The starting design was a nanobody (VHH) modelled against a DinB family protein from an Ignavibacteria bacterium, which it engaged mainly through CDR3, with support from CDR2 and the framework. All structures and binding effects described here were predicted by computation, and none was measured.

Target sequence: MAAKFRKGVKGALLDEYQNAVNDLKKNISDINETDLKIISGHKTSNKDCVSVQSVLTHVVLCGYNYMTMIDIHKGNSDSPWPKRVFFNTIKEYNSALDRMFDHTVKTFDKVAESEMYEPDPAKKILTGWGQLYDYEQLMEHAIVHISRHRRQIQKFIQDRK

Starting nanobody: QVQLQESGGGLVQPGGSLRLSCSASGSNVSDFVMGWYRQALGKQRELVANIFNEGGTRYIDSVKGRFTISRDNAKNMVYLQMNSLKPEDTAVYFCNALSLKSTPDEGLDHYWGQGTQVTVSS

This is the structural model for those sequences.
């Protein structure tokens, strides 16, 4: 089925995030279980991003963490932080990425189009890295983040050849 | 790991002033985004003000121009000067420290004090 464009700024950003998820899934489609676990990032500062497996787990976890930040920001201060989960197959990671994106859509069902841009710093989300984001900025960050990790995975695969 | 202890709360008449203090131990306040939050009876905890590690600040609209957050790194203290107090400012005020992270795959590490009661009534 051809994709329909979602409405407004919220819809456009969700469409771009969906495209980024789909691009990542394309790039990992031929990776087998052995290649998934190969350690490529020796002596990196982020030990959670040393293999295709660990990068994929990190991407899924970050996708849920952004939504938990939104839930907390909207008053659910006791929302639990999601747990890091490793999978052994690309099929499982594809399903996890799809569930992560579906969760993102459901979270943004609670965000009105008028809330996407927020000029008042006191109404912005305080991120774990100390910056103030509105919902538009958080989605932009999420899109760039997953795309950067897709390129990291491409490099891991290229370096094996 | 940081431990926070608030002081300076109390009973004050409308239009009065109070200065809340937050003493930190175990870590330097300069390494955190510091803040004051408040919780009125029957309501959820809400932001009042933050002071960022580079010195920038933010305030909710209802306190702008009346409250000032400040930090003394040498004394490891954070303050909230509250002027022109109103009955709607009545709440338990909590000091908060956010430990900064380099990646979005970790949850937020907020550290809280025990709170200090501020009551504004005739």
């Amino acid at each position: 089925m051809a994709a329909k464009f979602r409405k407004g700024v919220k819809g456009a950003l969700l469409d771009e995030y969906q495209n980024a998820v789909n691009d990542l899934k394309k790039n990992i489609s031929d990776i087998n279980e052995t290649d998934l676990k190969i350690i490529s990032g020796h002596k990196t500062s982020n030990k959670d991003c040393v293999s295709v497996q660990s990068v994929l787990t990190h991407v899924v976890l970050c996708g849920y963490n952004y939504m938990t930040m939104i839930d907390i920001h909207k008053g659910n201060s006791d929302s639990p932080w999601p747990k890091r989960v490793f999978f052994n197959t690309i099929k499982e990671y594809n399903s996890a990425l799809d569930r992560m994106f579906d969760h993102t859509v459901k979270t943004f069902d609670k965000v009105a189009e008028s809330e996407m841009y927020e000029p008042d710093p006191a109404k912005k989300i305080l991120t774990g890295w100390g910056q103030l984001y509105d919902y538009e900025q958080l989605m932009e960050h999420a899109i760039v983040h997953i795309s950067r990790h897709r390129r990291q995975i491409q490099k891991f695969i290229q370096d094996r050849k | 790991q940081v431990q926070l202890q608030e002081s300076g709360g109390g009973l004050v008449q409308p239009g009065g002033s109070l200065r809340l203090s937050c003493s930190a131990s175990g870590s330097n306040v300069s390494d955190f985004v510091m803040g004051w939050y408040r919780q009125a009876l029957g309501k959820q905890r809400e932001l009042v003000a933050n002071i960022f590690n580079e010195g920038g600040t933010r305030y909710i609209d209802s306190v702008k121009g009346r409250f000032t957050i400040s930090r003394d790194n040498a004394k490891n203290m954070v303050y909230l000067q509250m002027n022109s107090l109103k009955p709607e400012d009545t709440a338990v005020y909590f000091c908060n420290a956010l430990s900064l992270k380099s990646t979005p795959d970790e949850g937020l590490d907020h550290y809280w004090g025990q709170g200090t009661q501020v009551t504004v009534s005739s």

Numbering runs sequentially along each chain, without an antibody scheme. Binder F52, R58, L98, L100 and K101 lined the target stretch from P121 to L132. Binder P104 and D105 reached the helical surface bearing target H58, L61, C62 and N65, while binder L108 rested on target W81. A script made each variant by introducing substitutions into the template, the best binder so far.

## Variant 1: L100F/P104N/D105N

L100 lay against target W129, and P104 against C62, Y66, W129 and H145. D105 hydrogen-bonded to target H58 and N65 and formed a salt bridge with R84. Computed binding went down sharply, and no reliable pose emerged. Losing proline's rigidity may have unsettled the loop, but the three effects could not be separated.

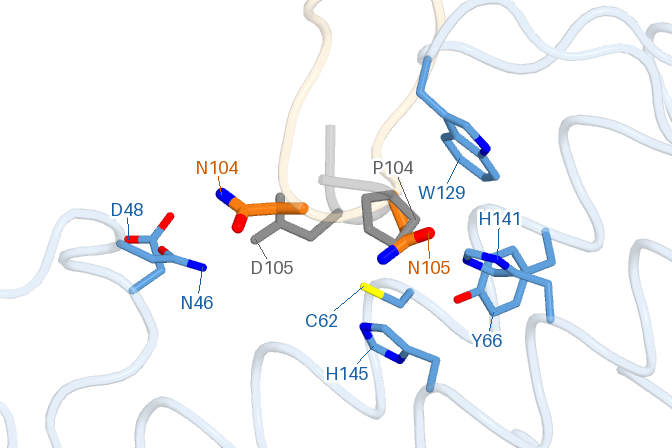
P104N and D105N overlaid on the template's pose near target C62, Y66 and W129, with old side chains gray, new ones orange and target residues blue. Each close-up shows one of several predicted models, with close polar atoms joined by dashes; some don't hold up in repeat predictions, and the text doesn't count them.

## Variant 2: D105G/E106I/L108A

D105, although paired with target R84, also sat near the like-charged D48. E106 only grazed target N65, and L108 leaned on W81. This variant was superior by the score and became the template.

G105 kept the backbone hydrogen bond to target N65, I106 made only light contacts, and A108 stayed on W81 while adding a backbone hydrogen bond to it. Binder P104 lost its contacts with C62, N65 and Y66. Removing two acidic groups may have eased repulsion and the cost of shedding water, though no substitution was tested alone.

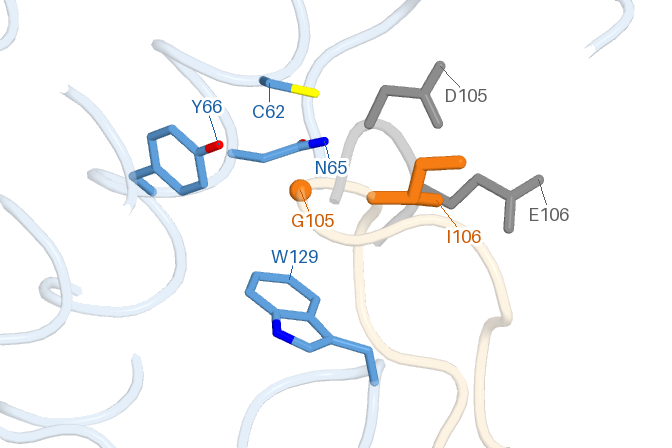
D105G and E106I near target C62, N65, Y66 and W129, with the old binder overlaid on the new pose.

## Variant 3: L98D/T103V/G107L

L98 packed against target L126, while T103 skimmed N46, H58 and W129, and G107 skimmed N65 and W81. The result was far inferior by the score and could not be placed with confidence. A charge beside the hydrophobic L126 was one plausible cause.

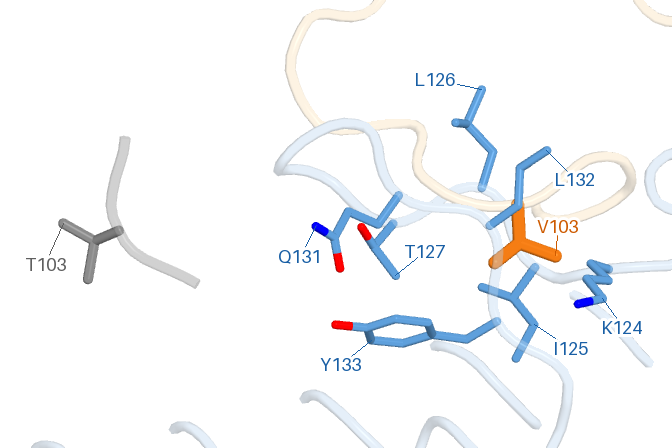
T103V overlaid on the template's pose, with target residues including K124, L126 and L132.

## Variant 4: F52A/L100M/P104W

F52 covered target L126 and L132, and both L100 and P104 touched target W129. Computed binding fell steeply, leaving no dependable pose. Alanine probably left the two leucines uncovered, and tryptophan may have crowded the loop.

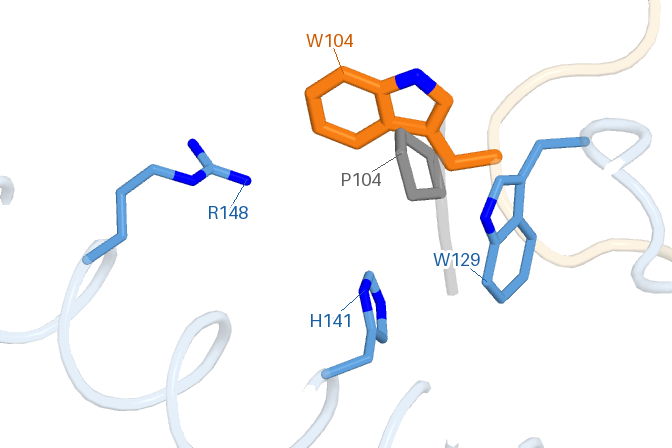
P104W overlaid on the template's pose beside target W129, H141 and R148.

## Variant 5: F52W/K101H/G107Y

F52 sat on target L126 and L132, K101 packed against G128 and bonded to it backbone to backbone, and G107 brushed N65 and W81. Computed binding was essentially unchanged, so the template stayed. W52 kept both leucine contacts and hydrogen-bonded to the target G130 backbone, H101 kept the G128 bond, and Y107 met W81. Extra contacts thus brought no net gain.

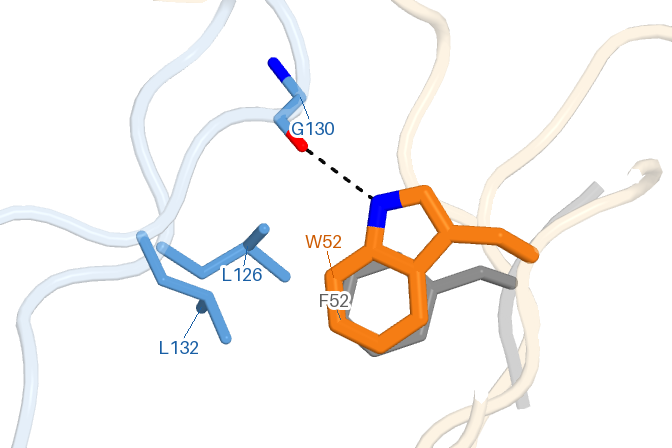
F52W with target L126, G130 and L132.

## Variant 6: P104E

P104 rested on target W129. The variant was level with the template by the score and was not kept. E104 retained W129, reached target H141 and formed a salt bridge with R148. The cost of desolvating a charge or loosening the backbone may have cancelled these gains.

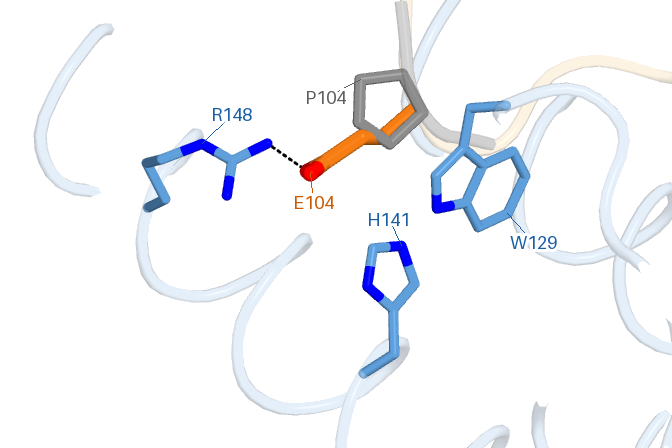
P104E with target W129, H141 and R148.

## Variant 7: I106M

I106 made only glancing contact with target C62, N65, M69, G128 and W129. Computed binding went up, and the substitution was carried forward. M106 settled against target L61, suggesting that its longer, flexible side chain reached a hydrophobic spot that branched isoleucine could not.

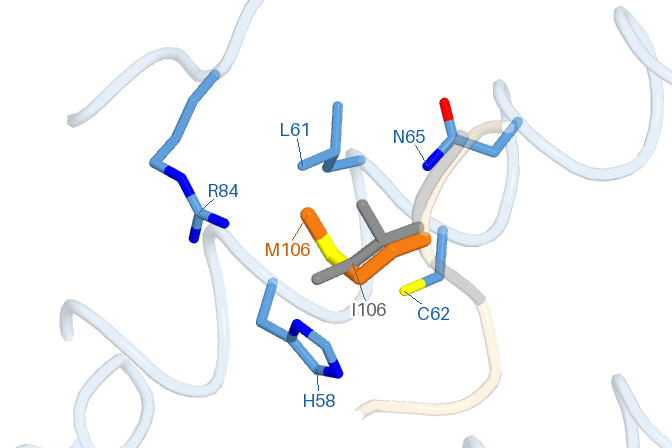
I106M with target H58, L61, C62, N65 and R84.

## Variant 8: F52Y/R58L/M106Y

Binder F52 touched target L126 and L132, and M106 touched L61. Binder R58 hydrogen-bonded to the target backbone at P121 and K124 and lay on L132. By the score the variant was far inferior, and its pose was uncertain. Leucine's side chain cannot replace arginine's hydrogen bonds, a likely cause, although either tyrosine could have contributed.

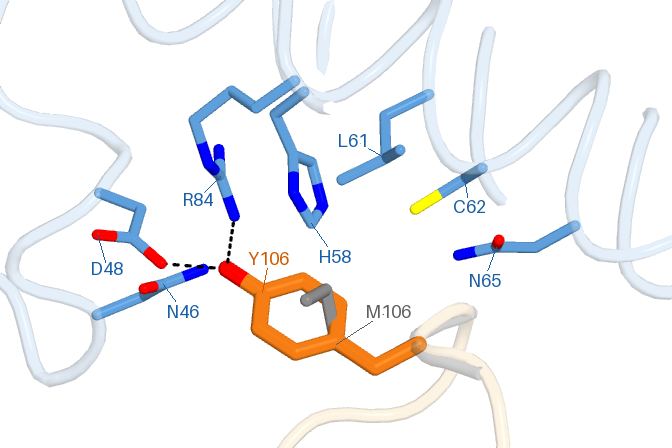
M106Y among target residues including H58, L61, C62 and N65.

## Variant 9: K101N

K101 lay against target G128 and shared a backbone hydrogen bond with it. Computed binding held steady, and the template was retained. N101 preserved the bond, which needs no particular side chain. Nearby packing shifted: binder L100, M106 and A108 gained target G130, H58 and G128 respectively, while A108 stopped packing against W81.

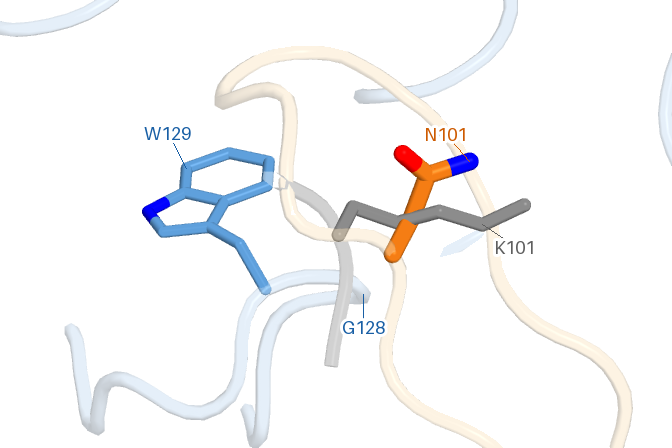
K101N with target G128 and W129.

## Variant 10: G107Q

G107 lightly touched target N65, M69, W81 and G128. With glutamine, computed binding went down. Q107 lay on W81, while binder A108 lost both its packing and its hydrogen bond there. A flexible polar side chain against the indole ring was probably poor compensation.

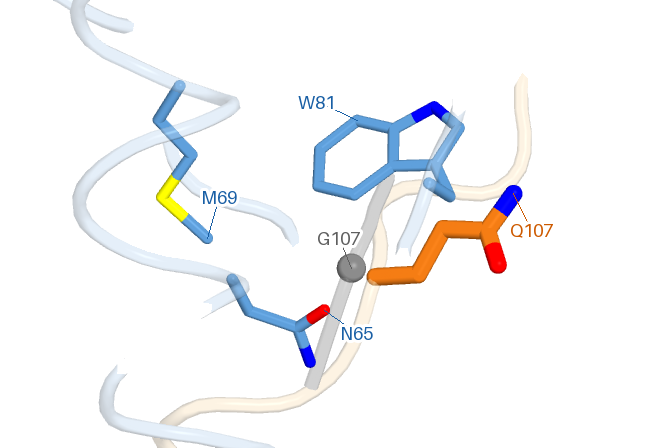
G107Q with target N65, M69 and W81.

## Variant 11: T103I/P104E/A108P

T103 grazed target N46, H58 and W129, P104 sat on W129, and A108 held W81 through packing and a backbone hydrogen bond. The combination proved inferior by the score. I103 met target N46, E104 again paired with R148, and P108 touched W81 without the hydrogen bond. Since P104E had been neutral earlier, the constrained backbone of P108 was a reasonable but unproven suspect.

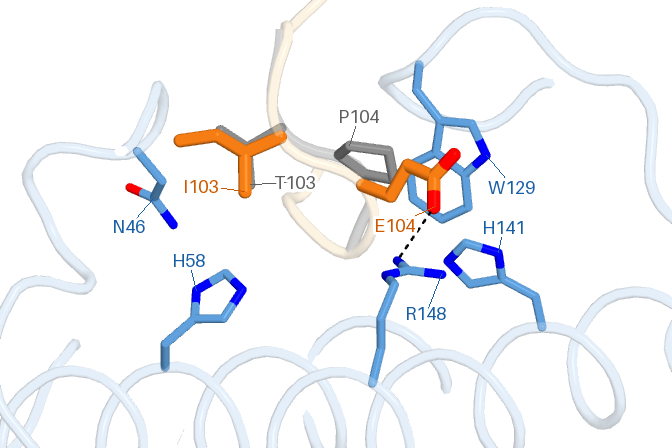
P104E and T103I with target N46, H58, W129, H141 and R148.

## Variant 12: R58Y

Binder R58 bonded to the backbone of target P121 and K124 and leaned on L132. This single substitution sent computed binding far down, with no trustworthy pose. Arginine can donate hydrogen bonds to several carbonyls at once, and tyrosine apparently could not replace that anchor.

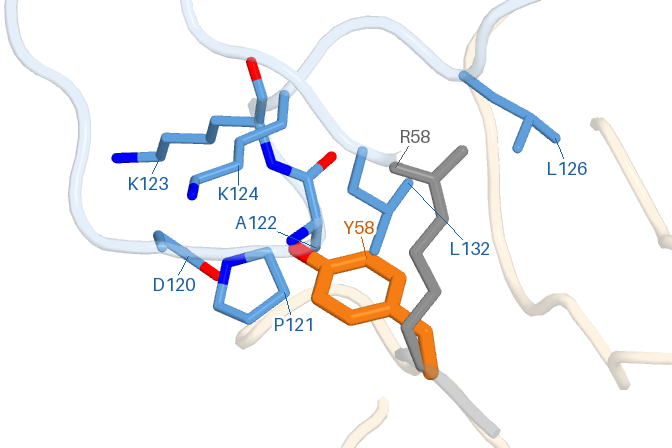
R58Y overlaid on the template's pose near target P121, K124 and L132.

## Variant 13: V33T/L98I/T103V

Target L126 was packed against binder L98 and brushed by V33, while T103 skimmed target N46, H58 and W129. The variant was far inferior by the score. T33 and V103 remained marginal, but I98 now scarcely reached L126. Binder L47, R58 and K101 also lost packing against target A122, L132 and G128 respectively. Isoleucine's different branching may have loosened this whole face, though it was not tested alone.

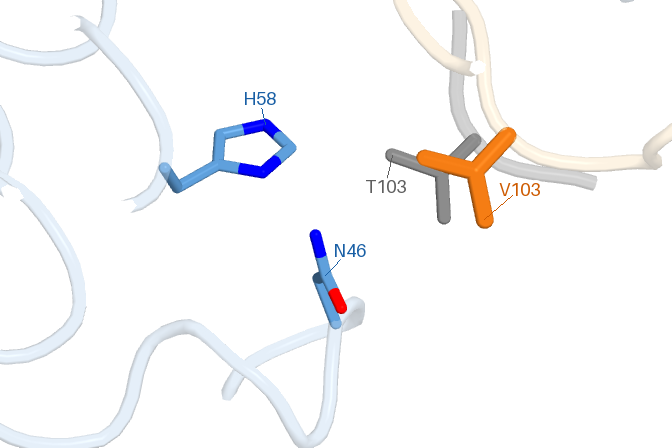
T103V with target N46 and H58.

## Variant 14: V33K/L98I/P104R

V33 grazed target L126, L98 pressed on it, and P104 lay on W129. Computed binding dropped heavily, and the binder had no convincing placement. The recurrence of L98I added to the suspicion against it, but the two new positive charges were also possible causes.

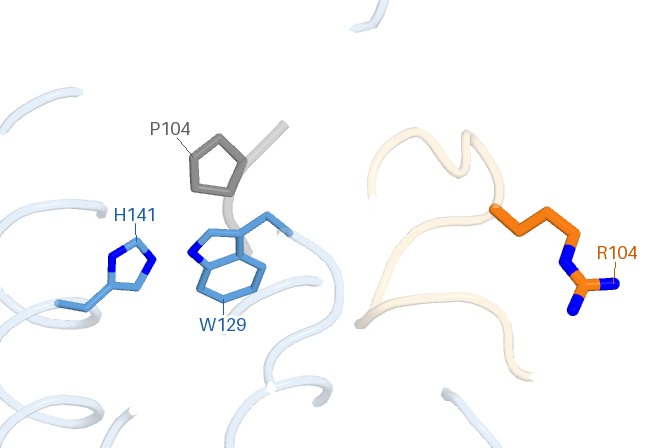
P104R overlaid on the template's pose beside target W129 and H141.

## Variant 15: N50D/G105S/G107D

N50 lay at the edge of target L126, G105 bonded through its backbone to N65, and G107 brushed N65, M69, W81 and G128. By the score, this set was far inferior. S105 lost the N65 bond, and D107 moved onto W81 as binder A108 lost its hold there. The lost bonds, together with carboxylates beside hydrophobic residues, plausibly explained the decline.

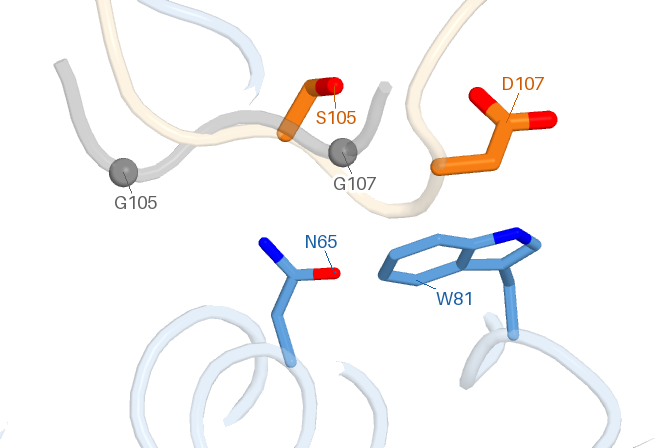
G105S and G107D near target N65 and W81, with the old binder overlaid on the new pose.

## Variant 16: T103I

T103 made faint contact with target N46, H58 and W129. Computed binding scarcely moved, and the substitution was not adopted. I103 packed against N46, a polar partner that probably offered little hydrophobic reward. This neutrality pointed further toward A108P as the liability in variant 11.

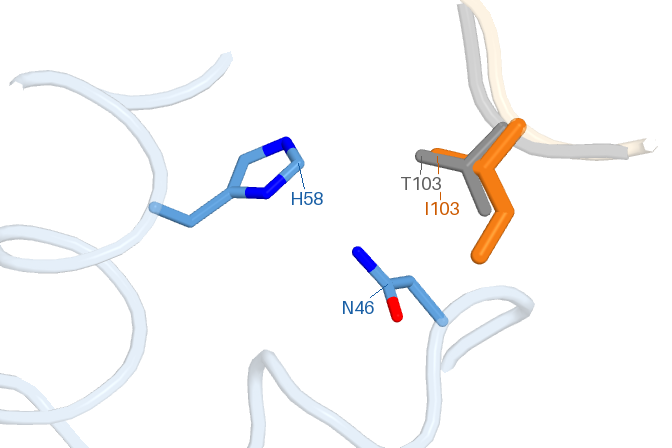
T103I with target N46 and H58.

## Variant 17: L98I/P104K/A108G

L98, P104 and A108 contacted target L126, W129 and W81 respectively. There was a large fall in computed binding, and no pose could be trusted. L98I was again suspect, although lysine might have been repelled by target R148 and glycine might have slackened the loop.

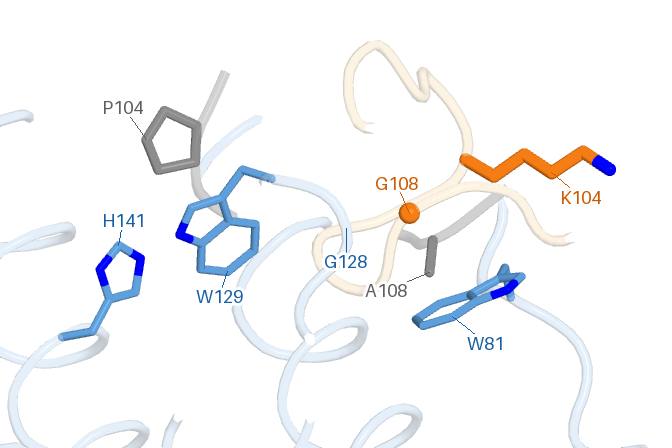
P104K and A108G overlaid on the template's pose near target W81, G128, W129 and H141.

## Variant 18: N28S/K101N/G107P

N28, in CDR1, had no lasting target contact. K101 bonded to the backbone of target G128, and G107 lightly touched N65, M69, W81 and G128. Computed binding went up, making this the new template.

S28 also made no lasting contact, N101 kept the backbone bond, and P107 packed against W81. The packing shifts of variant 9 reappeared, and binder A108 also lost its hydrogen bond to W81. Because K101N alone had been neutral, proline was the likeliest contributor, perhaps by stiffening the loop and offering W81 a nonpolar ring, but its effect was not isolated.

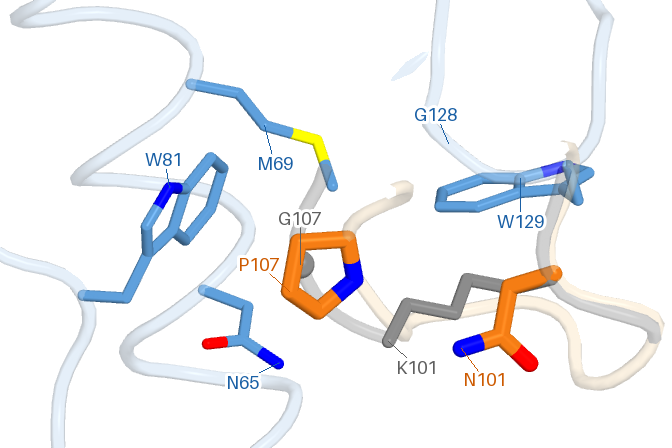
G107P and K101N with target N65, M69, W81, G128 and W129.

## The final design and what the target wants

Variant 18 was the best overall, far superior to the start by the score, with a confidently predicted interface. It carried N28S/K101N/D105G/E106M/G107P/L108A.

Final nanobody: QVQLQESGGGLVQPGGSLRLSCSASGSSVSDFVMGWYRQALGKQRELVANIFNEGGTRYIDSVKGRFTISRDNAKNMVYLQMNSLKPEDTAVYFCNALSLNSTPGMPADHYWGQGTQVTVSS

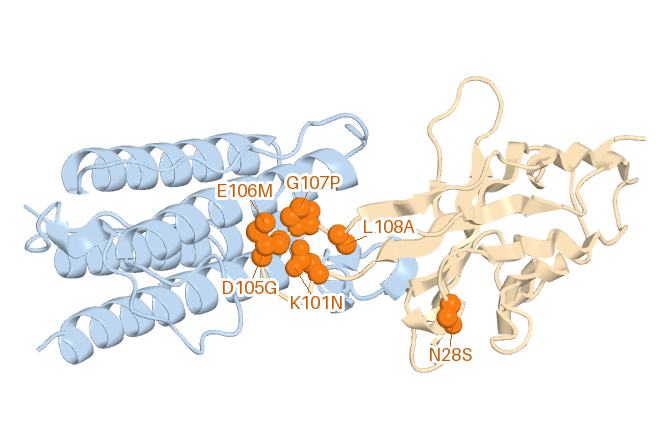
The whole final complex, with the target pale blue, the binder pale orange and side chains that differ from the start as orange spheres.

Along the target stretch from P121 to L132, the predictions favored arginine at binder position 58 to bond with the backbone, an aromatic residue at 52 over L126 and L132, and leucine at 98 against L126. Binder L100 and P104 covered target W129, with glutamate tolerated at 104, while position 101 worked mainly through its backbone.

Further along CDR3, they favored glycine at 105 beside target N65, methionine at 106 against L61 and H58, proline at 107 on W81, and a small alanine at 108 by G128.

They disfavored replacing binder R58 or placing glutamine at 107. On the weaker evidence of combined substitutions, they also argued against changing L98, putting a positive charge at 104, or having acidic residues at 105 to 107. Added contacts alone were not enough: predicted binding improved when nonpolar residues fitted CDR3 to the target while the bonds to P121, K124, G128 and N65 stayed intact.